# Shaping a nanobody against a DUF411 protein

A binder that covers both hydrophobic and charged residues must shield the first from water while giving the second suitable partners. The site considered here, on a DUF411 domain-containing protein from Synechococcales, poses this problem for a nanobody. All structures and binding effects below are predicted by computation, not measured in a laboratory.

Target sequence: MTAYRTASCGCCKGWLDHLRANGFSVKDHVVADLEAVKSSLNVPGDLASCHTAKVAGFVIEGHVPAEAIDQLLRQRPAVVGIAVPGMPLGSPGMESSLRSESYTVYSFGRDGSRRTFLQIEA

Starting nanobody: QVQLVETGGGLVQAGGSLRLSCAASGNIDSILIMGWFRQAPGKQRELVAAISLLGGTDYADSVKGRFTISRDNTKGSVYLQMNSLKPEDTAVYYCAAIDEDSPYGEFSYWGRGTQVTVSS

Here is the predicted structure of the unmutated complex.
Amino acid sequence: MTAYRTASCGCCKGWLDHLRANGFSVKDHVVADLEAVKSSLNVPGDLASCHTAKVAGFVIEGHVPAEAIDQLLRQRPAVVGIAVPGMPLGSPGMESSLRSESYTVYSFGRDGSRRTFLQIEA
Amino acid sequence: QVQLVETGGGLVQAGGSLRLSCAASGNIDSILIMGWFRQAPGKQRELVAAISLLGGTDYADSVKGRFTISRDNTKGSVYLQMNSLKPEDTAVYYCAAIDEDSPYGEFSYWGRGTQVTVSS
Repeated sequence: MTAYRTASCGCCKGWLDHLRANGFSVKDHVVADLEAVKSSLNVPGDLASCHTAKVAGFVIEGHVPAEAIDQLLRQRPAVVGIAVPGMPLGSPGMESSLRSESYTVYSFGRDGSRRTFLQIEA
Repeated sequence: QVQLVETGGGLVQAGGSLRLSCAASGNIDSILIMGWFRQAPGKQRELVAAISLLGGTDYADSVKGRFTISRDNTKGSVYLQMNSLKPEDTAVYYCAAIDEDSPYGEFSYWGRGTQVTVSS
């Protein structure tokens, strides 16, 4: 898996550690122009987050849990990728001892359509 | 690059069991999904079973309850335990893998296959 981030993204490192703990081999690429990477990978602007990754031809946007990536690879749906918009509290790399938020993993297609892929409960 | 080698095929009577093994070599750390496909004479190749890094499994309906896939991620090995074998299970069985560079989650690596023949 190849991950793209800016040098200033601290929570991205926590997400990378989560993936490695779940058996993913991740190459960490610090880039100057993350928006150019997102554009070239067809990431919708309203789903964009602080980092972007690519695995097996799929795009992984934001703090996506390893469980969701595993489900994507097993099902292999006709999508561009999956995304967690923003940085929900309790998502991988955003862990809090005080509270966690429920959040949605969305799938997205080339036409900009999005659908619920996986719902994560607090 | 990943190379896959199947072993354990053979001739067995209906109701019998076989265990197939697949050893991966090369860049095994890049492997995400391992699985078994089969192709009977005159039929299309079909997925039999697949297993992910996190241990999630998928089976063809025709083999559910009779076949079990398992994986050793440290060795890069995948296994297929085939119980209650039927003549319609007769096929060439292929080990296959998806790695991090496989397009759109397609199985990009294939073994040469091993023959399984189930006699009545």

Numbering runs sequentially along each chain and follows no antibody scheme. In the starting model, the binder's Leu32, Ile33 and Leu53 cover the target's Phe24 and Leu73. Its second binding loop, CDR2, meets a helix bearing the target's Asp70 and Arg74, while CDR3 hydrogen-bonds to the target backbone at Ala56 and Gly57. Each variant is made from, and compared with, the best design so far, called the working design.

## The CDR3 edge and its neighbors

The first variant combines Asp29→Ser and Tyr104→His. The binder's Asp29 only grazes the target's Ser25, while Tyr104 makes a backbone hydrogen bond with the target's Ala56. With both replacements, the target is predicted to find the binder a tighter partner, and this becomes the working design. Ser29 remains peripheral, His104 gives up the backbone bond, and the binder's Leu53 gains contact with the target's Gly23. These changes do not clearly explain the gain, and neither replacement can be credited alone.

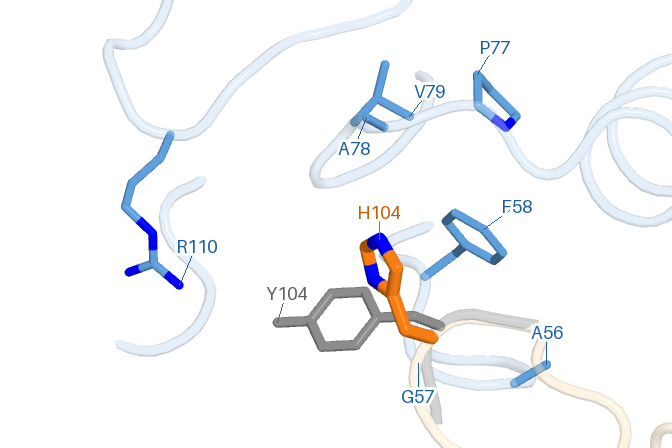
Tyr104→His near the target's Ala56, Gly57 and Phe58, with the old side chain gray, the new one orange and target residues blue. Here and below, any dashes link polar atoms that lie close in one sampled model; only those that persist from model to model count as bonds in the text.

Next come Leu53→Glu and His104→Arg. Leu53 rests on the target's Gly23 and Phe24, and His104 brushes its Ala56, Gly57 and Phe58. Computationally, this variant binds far less favorably than the working design. No reliable pose emerges. Placing a carboxylate against a phenyl ring is a plausible cause, though the arginine may contribute.

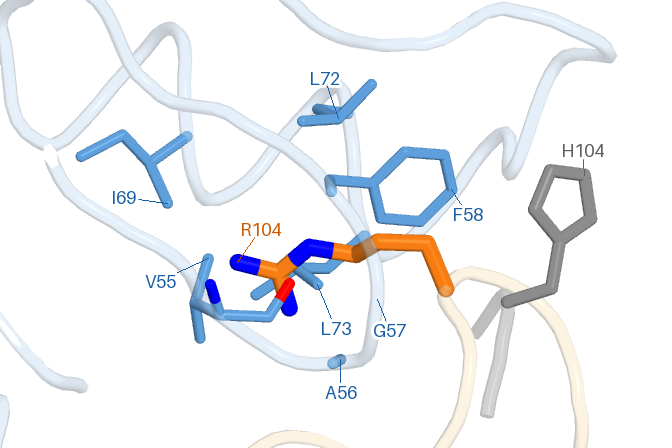
His104→Arg, laid onto the earlier design's pose, near the target's Ala56, Gly57 and Phe58.

Gly105→Tyr alters a residue whose backbone hydrogen-bonds to the target's Ala56 and Arg76. In predicted binding, the advantage goes to the working design by a wide margin. The model cannot place the variant with confidence. Glycine fits tight spaces and adopts unusual backbone angles, and this loop probably needs one of those properties.

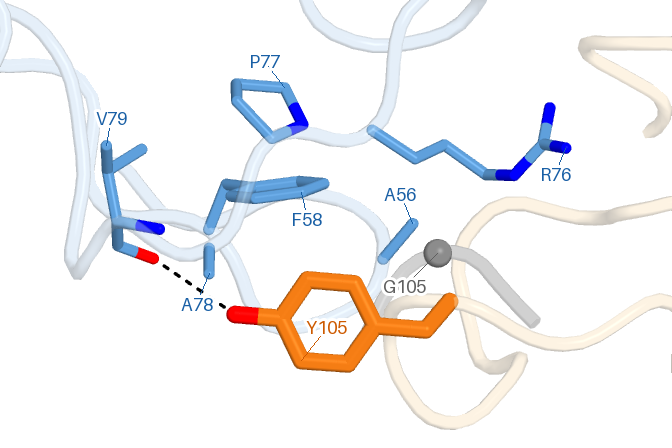
Gly105→Tyr beside the target's Ala56, Phe58 and Arg76.

Asp58→Glu is paired with His104→Tyr, which restores the original residue. In the working design, Asp58 hardly reaches the target's Arg74, and His104 lies loosely by the target's Ala56. The target is expected to find this variant a looser partner, so it is set aside. Glu58 forms a salt bridge with the target's Arg74, and the binder's Tyr104 and Ser102 regain backbone bonds, but its Gly105 loses the bond to the target's Arg76. Added polar contacts evidently do not guarantee a gain, although the cost cannot be assigned to either replacement.

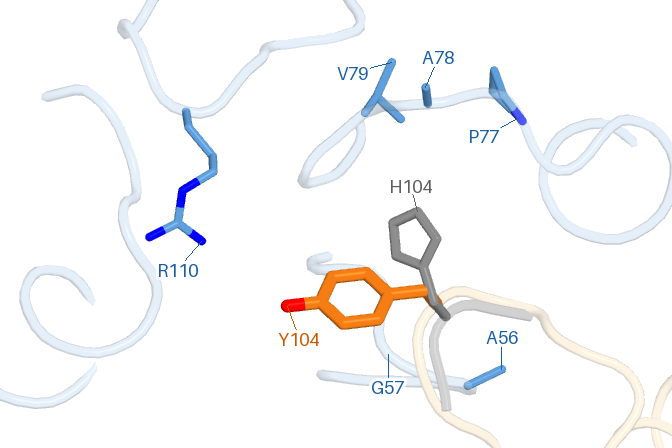
His104→Tyr near the target's Ala56, Gly57 and Pro77.

## The hydrophobic patch and the adjoining helix

Leu53→Ile changes only the branching of the side chain lying on the target's Gly23 and Phe24. The computed binding compares unfavorably with that of the working design. Ile53 keeps both contacts, but the binder's Leu54 loses a backbone hydrogen bond to the target's Asp70. Branching next to the backbone may shift CDR2 slightly, suggesting that shape matters here as well as hydrophobicity.

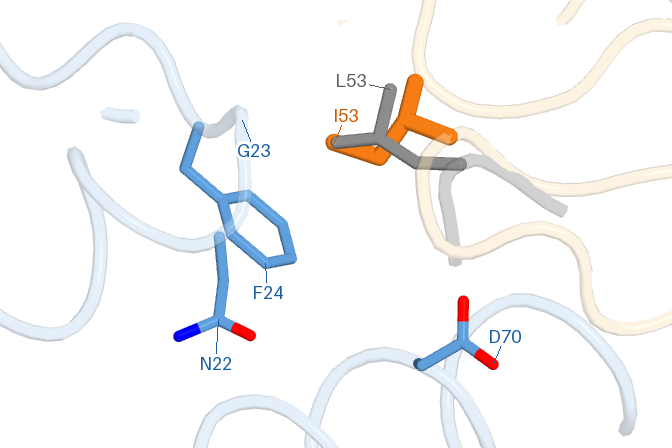
Leu53→Ile against the target's Gly23 and Phe24, with Asn22 and Asp70 nearby.

Ser29→Ile and Ser52→Glu are introduced together. Ser29 skims the target's Ser25, whereas Ser52 hydrogen-bonds to its Asp70 and packs against its Arg74. The predicted comparison strongly favors the working design. The variant has no dependable pose. Glu52 is the likelier cause, since it puts a longer, negative side chain beside the target's Asp70, but the pair does not isolate it.

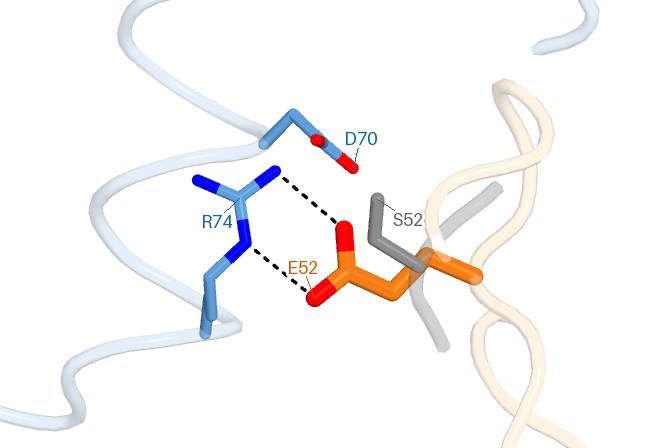
Ser52→Glu beside the target's Asp70 and Arg74.

Leu32→Phe enlarges a residue that packs on the target's Phe24 and Leu73. The target is predicted to find this binder a much looser partner. Phe32 keeps those contacts and also reaches the target's Val55, and new backbone hydrogen bonds appear elsewhere. The contacts therefore do not explain the loss; the rigid ring may simply fit less well than leucine.

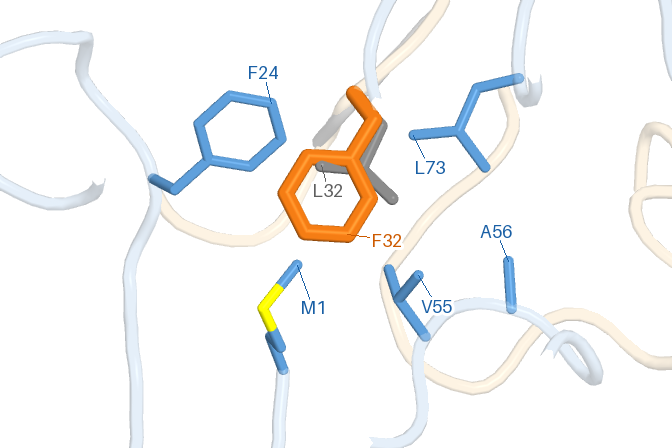
Leu32→Phe among the target's Phe24, Val55 and Leu73.

Gly56→His adds a side chain where the binder scarcely touches the target's Asp70 and Arg74. Computationally, the variant binds more favorably and becomes the working design. His56 hydrogen-bonds to the target's Glu67 and packs against both Glu67 and Arg74, while the binder's Leu54 also gains contact with that glutamate. The imidazole probably suits this charged surface because it offers both a hydrogen bond donor and a flat face for packing.

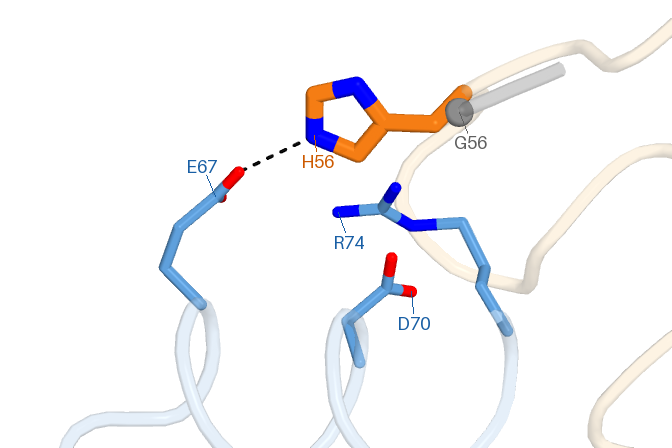
Gly56→His beside the target's Glu67, Asp70 and Arg74.

## Across CDR2 and CDR3

Asp99→His replaces a residue in only marginal contact with the target's Ala56. In predicted binding the two designs roughly tie, and Asp99 stays. His99 is equally remote, which probably explains why removing the charge matters so little.

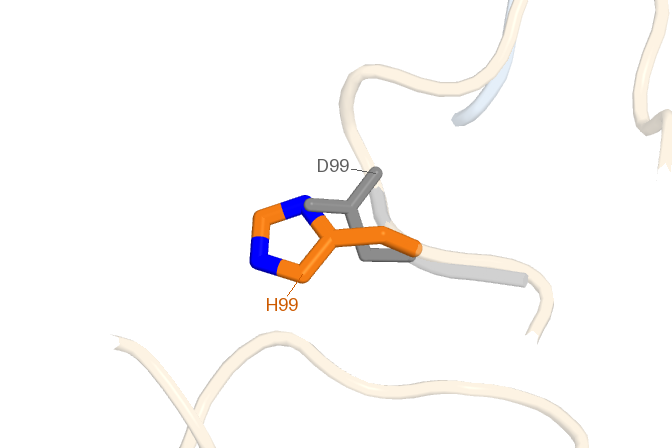
Asp99→His, with no target residue close enough to be drawn.

Leu53→Trp puts a large ring system in place of the leucine on the target's Gly23 and Phe24. The target is expected to find this variant a far looser partner. Trp53 spreads onto the target's Asp70 and Leu73 and hydrogen-bonds to its Asn22 backbone. However, the binder's His56 trades its bond to the target's Glu67 for one to Asp70, and Leu54 loses its packing on the former and its backbone bond to the latter. The extra bulk appears to displace the rest of CDR2.

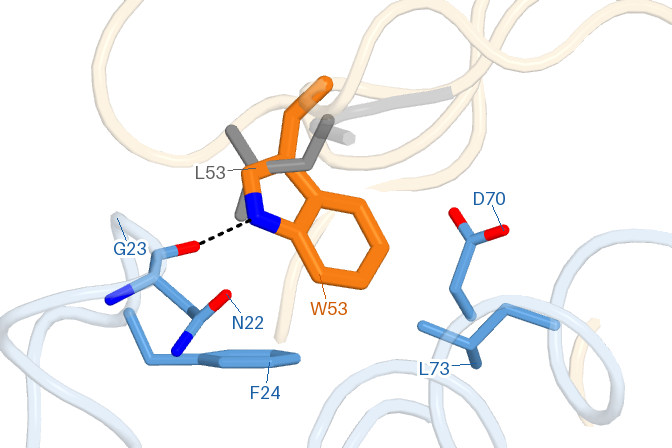
Leu53→Trp among the target's Asn22, Gly23, Phe24, Asp70 and Leu73.

His56→Gln is combined with Glu100→Asp. His56 engages the target's Glu67 and Arg74, while Glu100 forms a salt bridge with its Lys27 and hydrogen-bonds to its backbone at Met1 and Ala56. The computed binding is comparable to that of the working design, which is retained. Gln56 packs only on the target's Arg74, and the shorter Asp100 keeps the backbone bonds but loses the salt bridge. New packing on the target's Met1 and a salt bridge from the binder's Asp58 to the target's Arg74 may compensate.

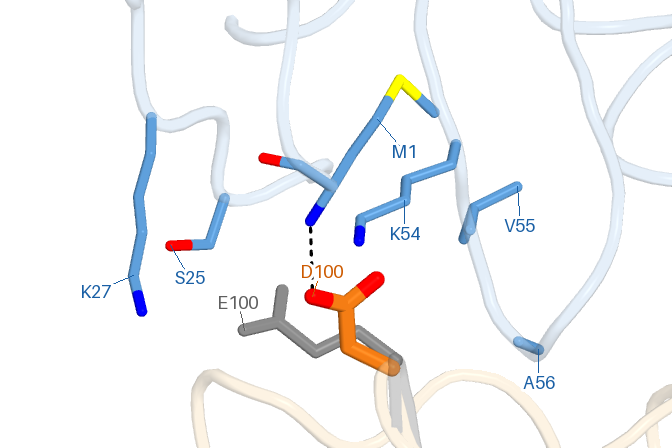
Glu100→Asp near the target's Met1, Lys27 and Ala56.

Leu32→Phe returns, now with Ser52→Asn. Leu32 covers the target's Phe24 and Leu73, and Ser52 sits against its Asp70 and Arg74. The prediction gives the working design a large advantage. No trustworthy pose is found. Because Phe32 was already costly alone, this variant says little about asparagine at position 52.

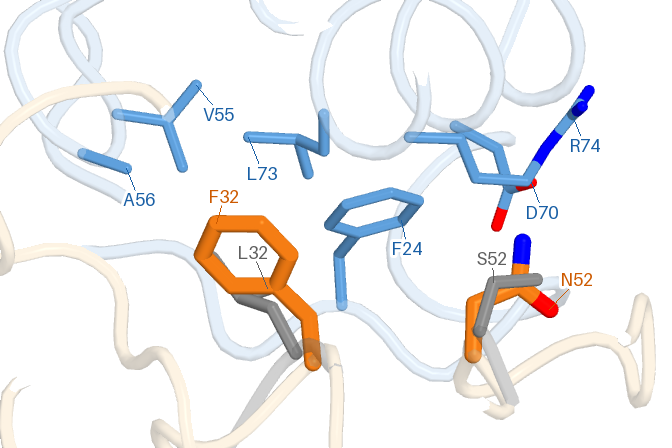
Leu32→Phe and Ser52→Asn, laid onto the earlier design's pose, near the target's Phe24, Asp70, Leu73 and Arg74.

Ile98→Gln makes a polar residue of one that packs on the target's Arg76. The target is predicted to find this variant a tighter partner, and it becomes the working design. Gln98 packs on the target's Leu73 and hydrogen-bonds to its backbone, although the binder's Gly105 loses its bond to the target's Arg76. Carbonyls near the end of a helix often lack a partner, and the glutamine amide may supply one.

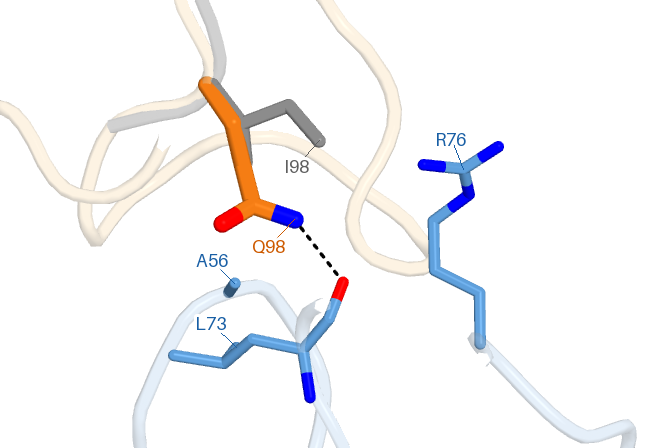
Ile98→Gln near the target's Ala56, Leu73 and Arg76.

Glu100→Arg is paired with His104→Pro. Glu100 engages the target's Met1, Lys27 and Ala56, while His104 lightly touches the target around Gly57 and Arg76. Computationally, the variant binds far less favorably than the working design. Its pose cannot be reliably modelled. Arginine would bring a positive charge toward the target's Lys27, and proline would constrain the backbone beside the binder's Gly105; either could be responsible.

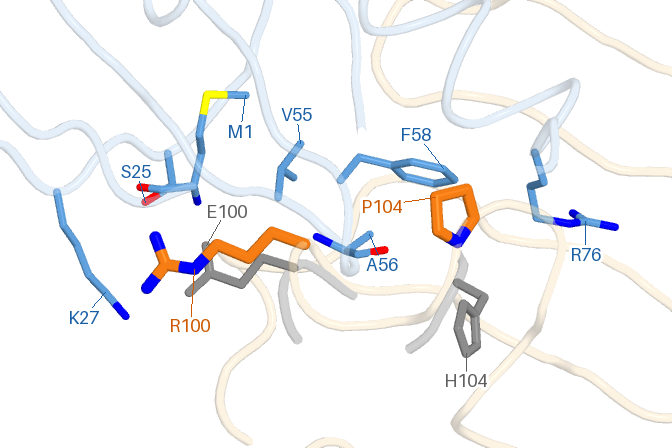
Glu100→Arg and His104→Pro, laid onto the earlier design's pose, near the target's Met1, Lys27, Ala56 and Phe58.

Leu53→Asn is combined with Asp101→Glu. Leu53 packs on the target's Gly23 and Phe24, whereas Asp101 only grazes its Ala56. Predicted binding heavily favors the working design. Asn53 hydrogen-bonds to the target's Gly23 backbone but no longer covers Phe24, and the binder's Ser52 and Leu54 lose contacts with the helix. Glu101 remains peripheral, so the lost hydrophobic packing is the more likely cause.

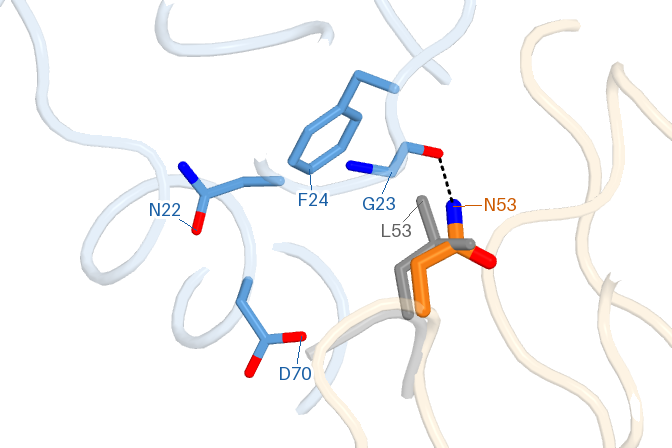
Leu53→Asn near the target's Asn22, Gly23, Phe24 and Asp70.

## What the target wants from a binder

The best design carries Asp29→Ser, Gly56→His, Ile98→Gln and Tyr104→His. Its modelled interface is confident, and its predicted binding is far better than that of the starting nanobody.

Final sequence: QVQLVETGGGLVQAGGSLRLSCAASGNISSILIMGWFRQAPGKQRELVAAISLLGHTDYADSVKGRFTISRDNTKGSVYLQMNSLKPEDTAVYYCAAQDEDSPHGEFSYWGRGTQVTVSS

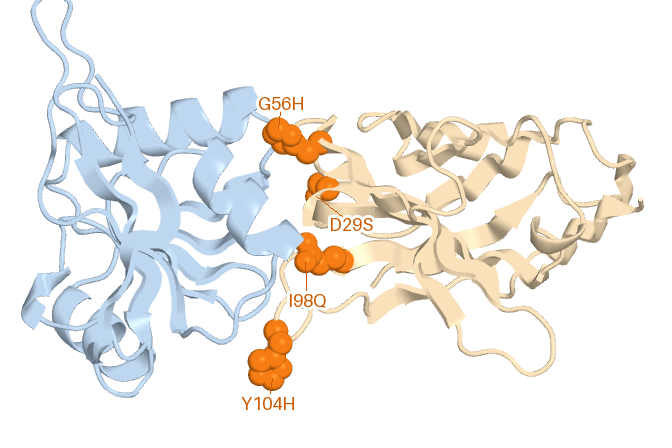
The final complex, with the target pale blue, the binder pale orange and the side chains that differ from the start as orange spheres.

The predictions favor aliphatic side chains over the target's Phe24 and Leu73, supplied by the binder's Leu32, Ile33 and Leu53, with Leu54 resting on the neighboring helices. Along the charged helix, they favor a small hydroxyl at binder position 52 for the target's Asp70, and a polar side chain such as histidine at 56 to lie against the target's Glu67 and Arg74. In CDR3, they favor glutamine at 98 for the target's Leu73 backbone, an acid at 100 near the target's Met1 and Lys27, and glycine at 105 against the target's Ala56. Binder position 99 appears more tolerant, and the separate contributions of Ser29 and His104 remain unresolved.

The same predictions argue against aromatic bulk at binder positions 32, 53 and 105, and against even isoleucine at 53. Less firmly, because they were tested only in pairs, they discourage polar residues at 53, larger ones at 52 and charge reversal at 100. Extra contacts appear to help most when they use open surface at the rim and leave the hydrophobic center undisturbed.